# Minibinder mutations against a *Fischerella thermalis* pentapeptide repeat protein

The target is a pentapeptide repeat-containing protein from *Fischerella thermalis*.

Target sequence: MNLSCANLRGLNLEYAHFEHANLQKADLSYTDMWCAALHSADLTGTDLSGAKLHEAVFYNANLSRANLSGAHLLDTHFDYANLTEANFRHSPNLRRKRKTS

Starting binder: EEGPQVFVNSPDLGKKLEIPLESKEDFFKALEEIKDAKNFYLVIFDEDGKANSLVAKNPKEAKEFREKLLEEAKKAKSVKELVERVKKLIKELQ

All structures and binding outcomes described here are computed predictions, not measurements.

## Tyr41Gln and Lys50Asp

In the starting binder, Tyr41 hydrogen-bonds to the target backbone at Phe78 and Ala81 and rests against Asp79, Tyr80 and Ala81. Binder Lys50 forms a salt bridge with target Glu85. Carrying Tyr41Gln and Lys50Asp, the binder is predicted to attach far less firmly, so the starting design remains the current lead. No reliable bound structure emerges. Losing the ring probably costs packing, and aspartate may repel Glu85.

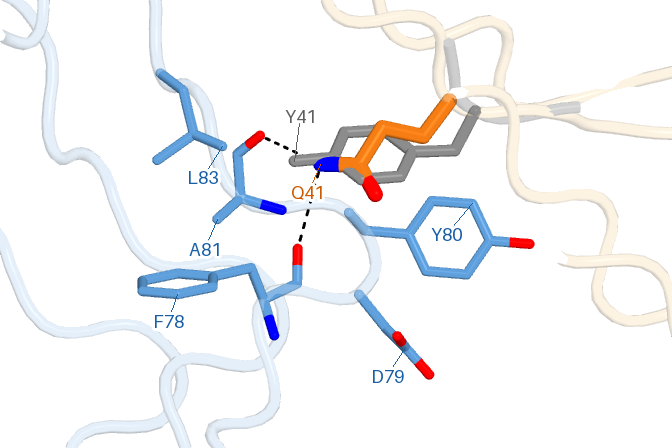
Tyr41Gln, with the old side chain in gray, the new one in orange, and target Phe78 to Ala81 and Leu83 in blue. Throughout, dashed lines are the polar contacts of just the one model drawn; only those that persist from model to model count as bonds in the text.

## Lys50Ile and Ser53Asn

On the binder's fourth strand, Lys50 pairs with target Glu85, and Ser53 hydrogen-bonds to the target backbone at Ala81 and Leu83. The modeled complex suggests that Lys50Ile with Ser53Asn tightens binding, and this mutant becomes the current lead. Ile50 trades the salt bridge for packing across target Glu85 and Asn87. Asn53 keeps serine's bonds, adds another to the backbone of target Thr84 and touches Asn82, while binder Asn52 gains a bond to Glu85. The amide's longer reach may help, though either mutation could be responsible.

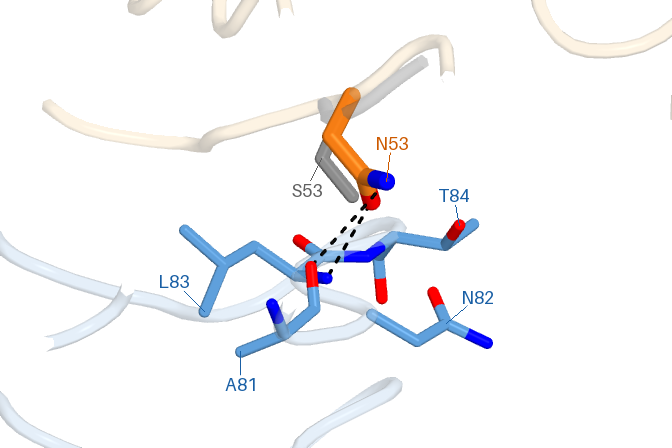
Ser53Asn beside target Ala81, Asn82, Leu83 and Thr84.

## Glu1Asp and Ile19Glu

Neither Glu1, at the binder's N-terminus, nor Ile19, on its second strand, has a lasting target contact. With Glu1Asp and Ile19Glu, predicted binding comes out about equal to that of the current lead, which is kept. Asp1 forms a salt bridge with target Arg96, and Glu19 stays unengaged. An ion pair on a loose chain end may be worth little.

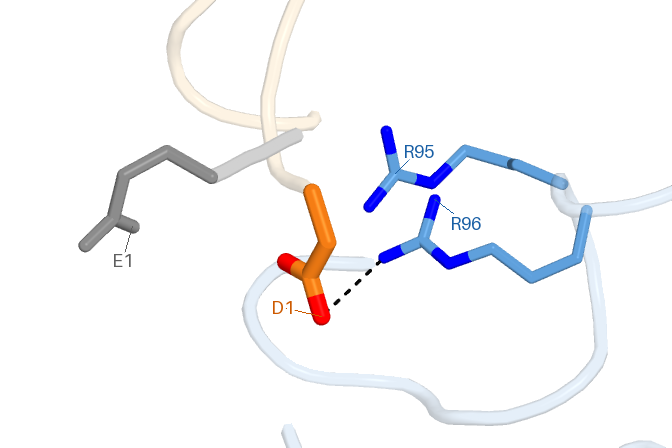
Glu1Asp with target Arg95 and Arg96.

## Asn52Ala and Asn53Ser

Binder Asn52 hydrogen-bonds to target Glu85, and binder Asn53 to the target backbone at Ala81, Leu83 and Thr84. If Asn52Ala and Asn53Ser are made, binding is expected to be far poorer, and both are dropped. The binder cannot be placed with confidence. Serine worked at position 53 in the starting design, which casts suspicion on the loss of the Asn52 amide.

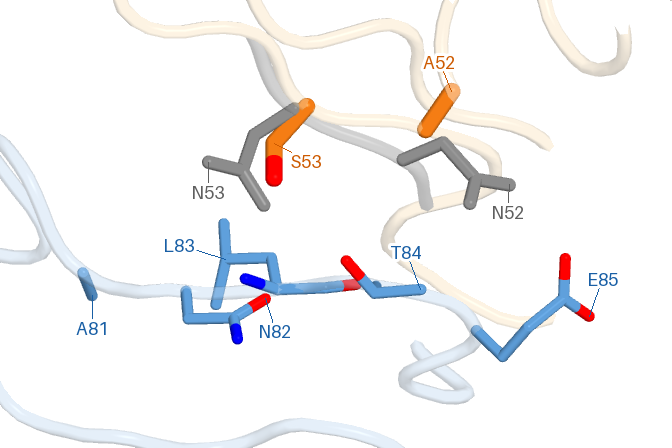
Asn52Ala and Asn53Ser, overlaid on the earlier design's pose, with target Ala81 to Glu85.

## Glu2Met, Glu18Tyr and Ala51Lys

Binder Glu2 grazes target His90 and Ser91, and binder Glu18 grazes target Arg95. Binder Ala51 pairs its backbone with target Glu85 and Ala86 and sits against Phe88. Carrying Glu2Met, Glu18Tyr and Ala51Lys, the binder is predicted to hold far less firmly than the current lead, which stays. No dependable complex is found. Lysine may be too long to fit where the backbones meet.

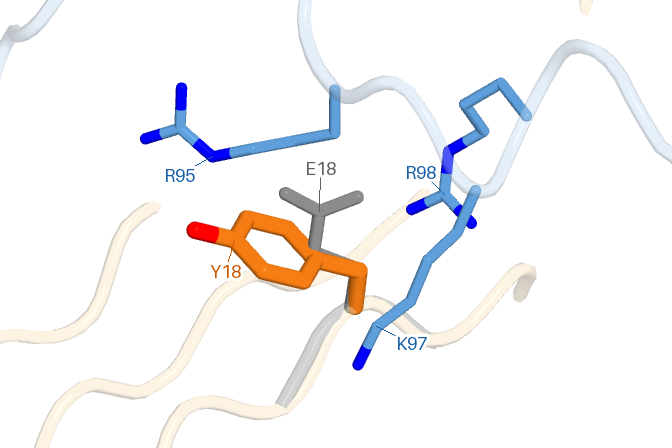
Glu18Tyr, overlaid on the earlier design's pose, with target Arg95, Lys97 and Arg98.

## Gly49Arg and Asn52Ser

Binder Gly49 bonds backbone to backbone with target Phe88, and binder Asn52 bonds to target Glu85. Modeling suggests that Gly49Arg with Asn52Ser greatly loosens binding, so neither is kept. The binding mode becomes uncertain. A side chain at position 49 may disturb the backbone pairing, and serine may be too short to replace asparagine.

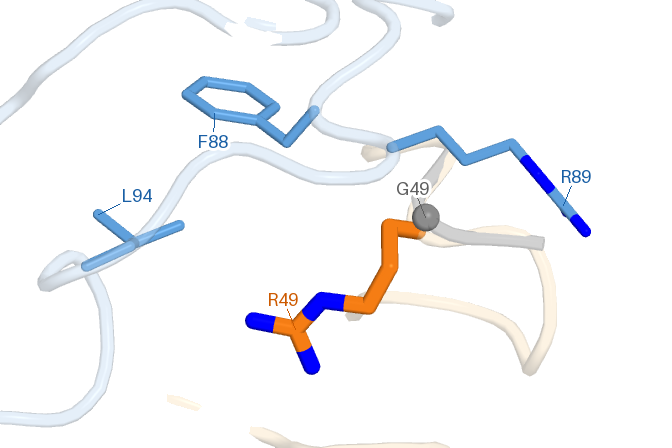
Gly49Arg near target Phe88, Arg89 and Leu94.

## Asn9Asp and Ile50Ser

Asn9, on the binder's first strand, hydrogen-bonds to target Asp79, while binder Ile50 lies against target Glu85 and Asn87. With Asn9Asp and Ile50Ser, computed binding comes out far weaker, and the current lead stands. There is no trustworthy pose to inspect. Asp9 plausibly repels Asp79, and serine offers little of isoleucine's packing surface.

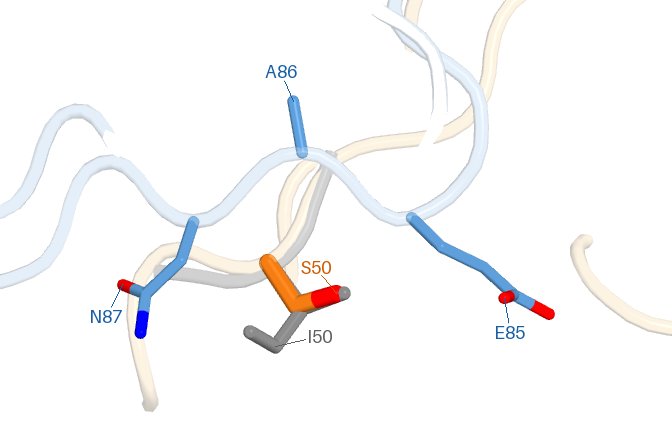
Ile50Ser next to target Glu85, Ala86 and Asn87.

## Glu18Ile, Ile19Leu and Tyr41Phe

Binder Glu18 brushes target Arg95, and binder Ile19 has no stable contact. Binder Tyr41 bonds to the target backbone at Phe78 and Ala81 and lies against Asp79 and Tyr80. If Glu18Ile, Ile19Leu and Tyr41Phe are made, binding is expected to be poorer, so they are set aside.

Phe41 keeps the packing but, lacking a hydroxyl, loses the hydrogen bonds. Binder Asn53 also loses its bond to target Thr84. These losses seem to outweigh new contacts from Ile18 to target Leu94 and from binder Gln5 to target Arg95 and Arg96. Leu19 only skims Arg96.

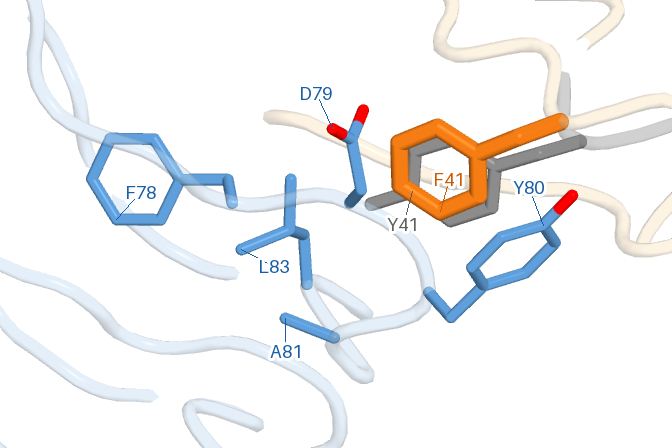
Tyr41Phe among target Phe78 to Ala81 and Leu83.

## Tyr41His and Gly49Thr

Both binder residues hydrogen-bond to the target backbone, Tyr41 at Phe78 and Ala81 and Gly49 at Phe88. Carrying Tyr41His and Gly49Thr, the binder is predicted to attach far less firmly, leaving the current lead in place. It finds no well-defined position on the target. Histidine probably cannot reach as far as tyrosine's hydroxyl, and branched threonine may strain a site suited to glycine.

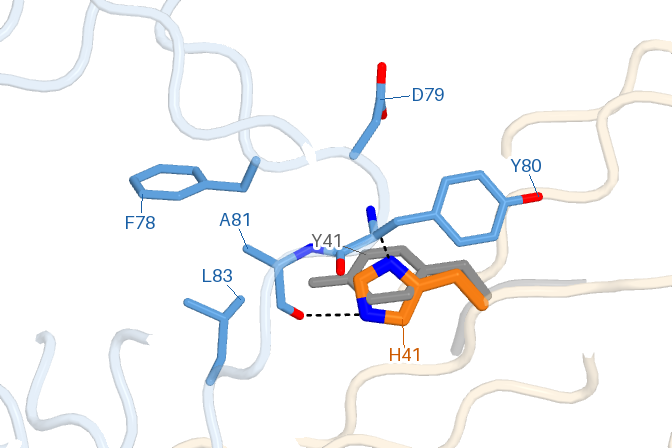
Tyr41His with target Phe78 to Ala81 and Leu83.

## Gly3Leu and Asn9Ser

Gly3, in the current lead's N-terminal loop, has no persistent target contact, and binder Asn9 bonds to target Asp79. The modeled complex suggests that Gly3Leu with Asn9Ser tightens binding, making this mutant the current lead.

Leu3 hydrogen-bonds through its backbone to target Arg95 and Arg96 and lies along Lys97 and Arg98. Ser9 preserves the Asp79 bond. Binder Gln5 gains bonds to target Leu94 and Arg95, and binder Glu2 settles against target His90. Leucine may anchor the loop on the nonpolar stems of the basic side chains, although Ser9 could contribute too.

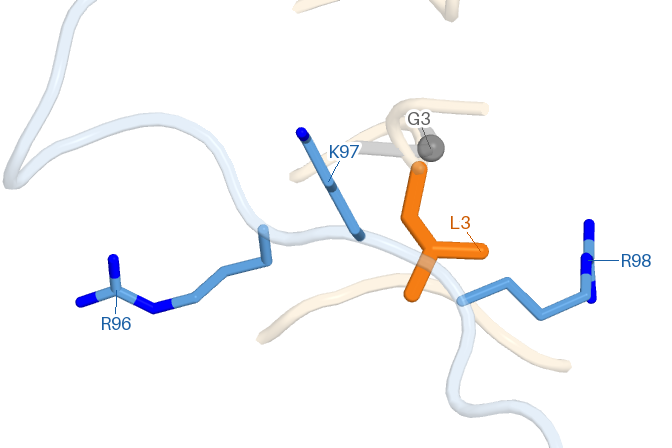
Gly3Leu alongside target Arg96, Lys97 and Arg98.

## Gln5Val and Tyr41Met

Binder Gln5 bonds to target Arg95 and the Leu94 backbone, while binder Tyr41 holds the target loop from Phe78 to Ala81. With Gln5Val and Tyr41Met, predicted binding comes out far weaker, and the mutant is discarded. Both new residues make only glancing contact, and binder Glu2 lets go of target His90. Neither nonpolar side chain can supply the old hydrogen bonds, which likely explains the drop.

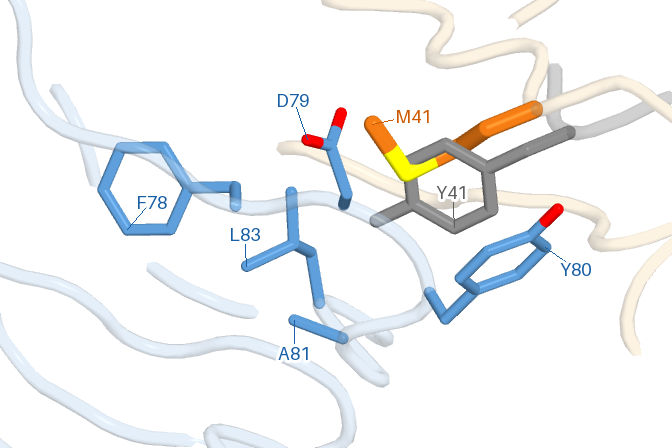
Tyr41Met facing target Phe78 to Ala81 and Leu83.

## Gln5Glu and Asn52Ser

Binder Gln5 contacts target Leu94, Arg95 and Arg96, and binder Asn52 bonds to target Glu85. If Gln5Glu and Asn52Ser are made, binding is expected to be far poorer than for the current lead, which is retained. Glu5 only skims its old partners, Ser52 merely brushes target Leu83, and binder Lys91 loses its salt bridge to Glu85. Neighboring arginines might seem to favor glutamate, but it cannot donate a hydrogen bond as glutamine does, which may matter more.

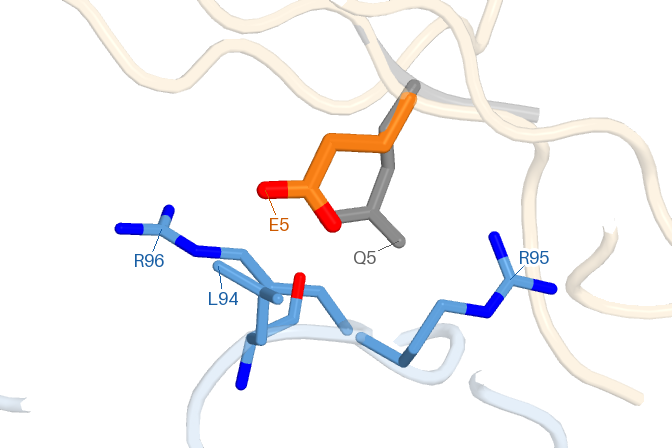
Gln5Glu near target Leu94, Arg95 and Arg96.

## Glu18Lys, Phe40Met and Asn52Asp

Binder Glu18 now forms a salt bridge with target Arg96. Binder Phe40 lightly touches target Tyr80, and binder Asn52 bonds to target Glu85. Carrying Glu18Lys, Phe40Met and Asn52Asp, the binder is predicted to attach far less firmly, so none is kept. Lys18 loses the bridge, Met40 has no regular contact, and binder Glu2 releases target His90. Asp52 bonds to the Glu85 backbone. Repulsion is a plausible cause, since Lys18 and Asp52 each match the charge of the original partner.

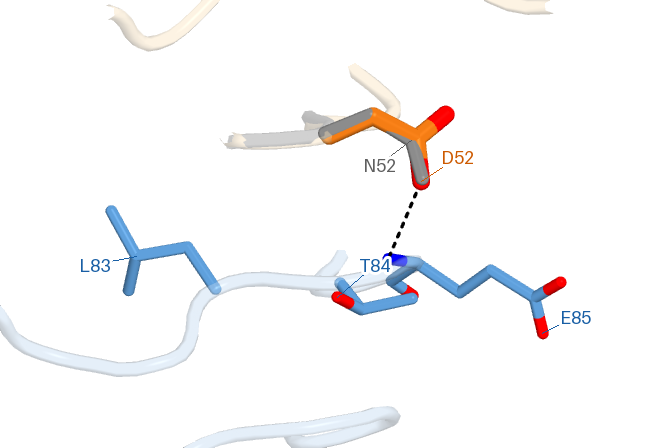
Asn52Asp beside target Leu83, Thr84 and Glu85.

## Glu1Gln, Glu2Asp and Tyr41Trp

Binder Glu1 and Glu2 form salt bridges with target Arg98 and Arg95, respectively, and Glu2 also bonds to target His90. Binder Tyr41 bonds to target Phe78 and Ala81. The modeled complex suggests that Glu1Gln, Glu2Asp and Tyr41Trp greatly loosen binding, so the current lead is unchanged. Gln1 and Asp2 disengage, while Trp41 packs against the target without hydrogen-bonding. Reduced charge and reach at the N-terminus may compound the loss of the hydroxyl.

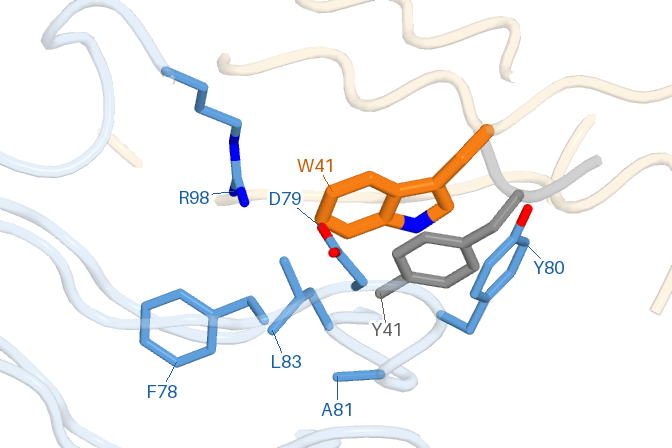
Tyr41Trp with target Phe78 to Ala81, Leu83 and Arg98.

## Leu3Ala and Ile50Asp

Binder Leu3 runs along target Arg95 to Arg98, and binder Ile50 covers target Glu85 and Asn87. With Leu3Ala and Ile50Asp, computed binding comes out far weaker, and both are rejected. No convincing bound arrangement appears. Alanine probably gives up leucine's packing, while aspartate again places a negative charge near Glu85.

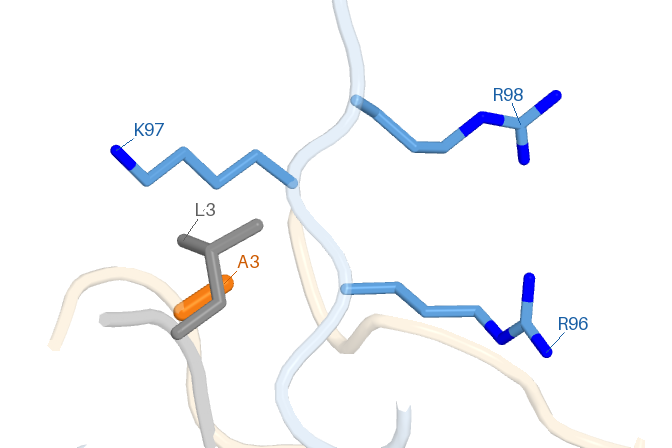
Leu3Ala next to target Arg96, Lys97 and Arg98.

## Glu18Arg, Tyr41Gln and Ala51Val

Binder Glu18 pairs with target Arg96, binder Tyr41 holds target Phe78 to Ala81, and binder Ala51 meets target Glu85, Ala86 and Phe88. If Glu18Arg, Tyr41Gln and Ala51Val are made, binding is expected to be far poorer, so the current lead stays. The pose is too uncertain to read. Charge reversal, loss of the ring and crowding by valine are all possible causes.

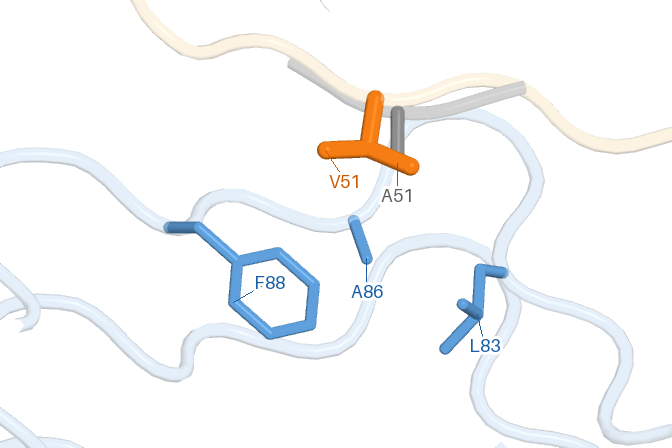
Ala51Val among target Leu83, Ala86 and Phe88.

## Leu3Glu and Asn53Ile

Binder Leu3 rests on target Lys97 and Arg98, and binder Asn53 bonds to the target backbone at Leu83 and Thr84. Carrying Leu3Glu and Asn53Ile, the binder is predicted to attach far less firmly, and the mutant is dropped. It yields no reliable complex. Isoleucine's side chain cannot hydrogen-bond, and any attraction between Glu3 and the basic target residues apparently fails to compensate.

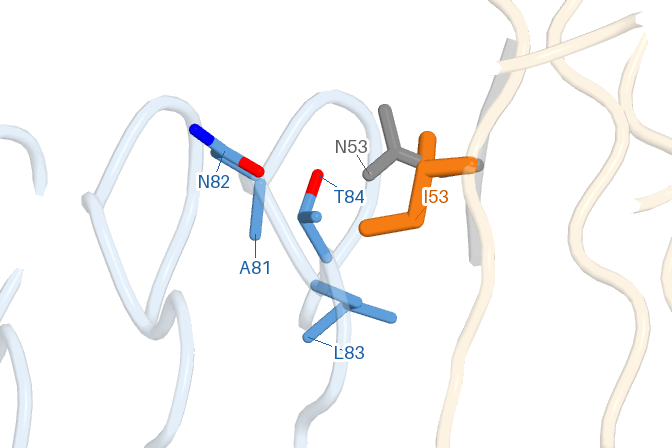
Asn53Ile, overlaid on the earlier design's pose, with target Ala81 to Thr84.

## Leu17Lys, Phe45Ile and Val55Asn

Binder Leu17 has no sustained target contact. Phe45, on the binder's third strand, lies against target Phe88 and Leu94, and binder Val55 against target Tyr80. The modeled complex suggests that Leu17Lys, Phe45Ile and Val55Asn tighten binding, and all three enter the current lead.

Ile45 touches target Phe88 and Arg95, while binder Phe7 takes up Leu94. Asn55 still meets Tyr80, Lys17 remains unengaged, and binder Asn52 moves its bond from target Glu85 to Thr84. The smaller isoleucine may allow snugger packing, but its effect is not isolated.

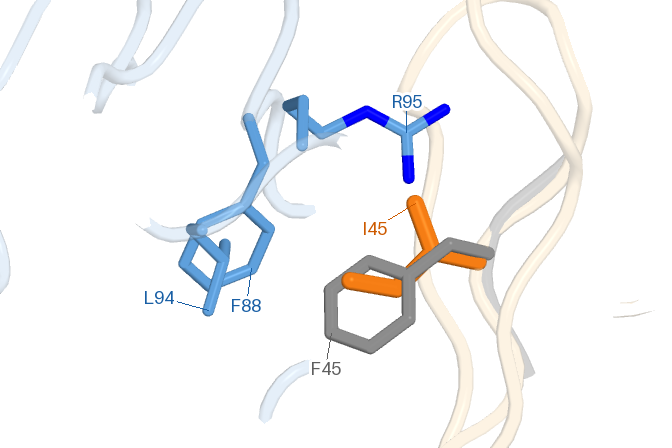
Phe45Ile with target Phe88, Leu94 and Arg95.

## Tyr41Trp and Ile50Arg

Binder Tyr41 bonds to the target backbone at Phe78 and Ala81, and binder Ile50 lies across target Glu85 and Asn87. With Tyr41Trp and Ile50Arg, predicted binding comes out far weaker than for the current lead, and neither is adopted. Trp41 keeps the Ala81 bond but loses the Phe78 bond. Arg50 bonds to the Glu85 backbone and still touches Asn87. The larger ring may fit less well, though these contacts do not fully explain so large a drop.

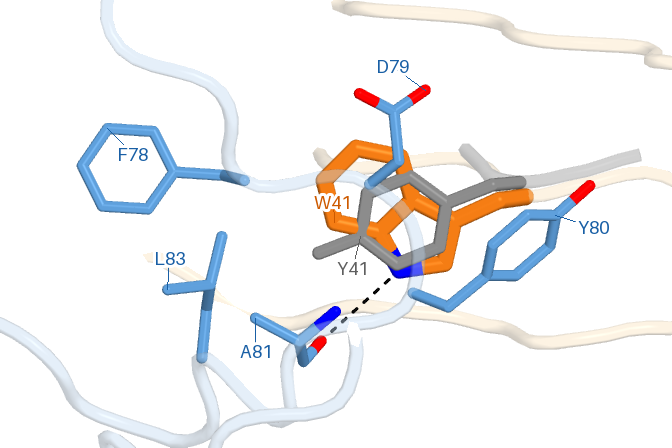
Tyr41Trp beside target Phe78 to Ala81 and Leu83.

## The resulting design

The best design carries Gly3Leu, Asn9Ser, Leu17Lys, Phe45Ile, Lys50Ile, Ser53Asn and Val55Asn. It is predicted to bind far better than the starting binder, with a confidently modeled interface.

Final binder: EELPQVFVSSPDLGKKKEIPLESKEDFFKALEEIKDAKNFYLVIIDEDGIANNLNAKNPKEAKEFREKLLEEAKKAKSVKELVERVKKLIKELQ

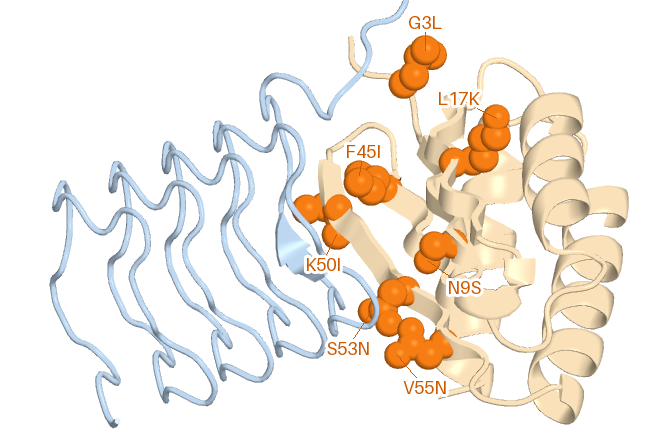
The whole final complex, with the target in pale blue, the binder in pale orange and side chains that differ from the start as orange spheres.

## What this target wants from a binder

Every mutant combines mutations, so preferences at single positions are inferred. The predictions favor a binder strand that pairs with the target backbone at Glu85, Ala86 and Phe88. On that strand they favor small Gly49 and Ala51, Ile50 for packing, and the neutral amides of Asn52 and Asn53 for hydrogen bonds. Binder Tyr41 appears to need both ring and hydroxyl to hold target Phe78 to Ala81, as every mutant replacing it has weaker predicted binding. Nonpolar binder Val43, Ile45 and Phe7 cover target Leu83, Phe88 and Leu94, respectively.

Along the target's basic stretch from Arg95 to Arg98, the predictions favor a mixed binder surface: Leu3 for packing, Gln5 for hydrogen bonds, and Glu2 and Glu18 for salt bridges. They disfavor bulk at binder positions 49 and 51, aspartate at 9, 50 or 52 near target Asp79 and Glu85, positive charge at binder position 18, and nonpolar replacements for the binder's amides at 5, 52 and 53.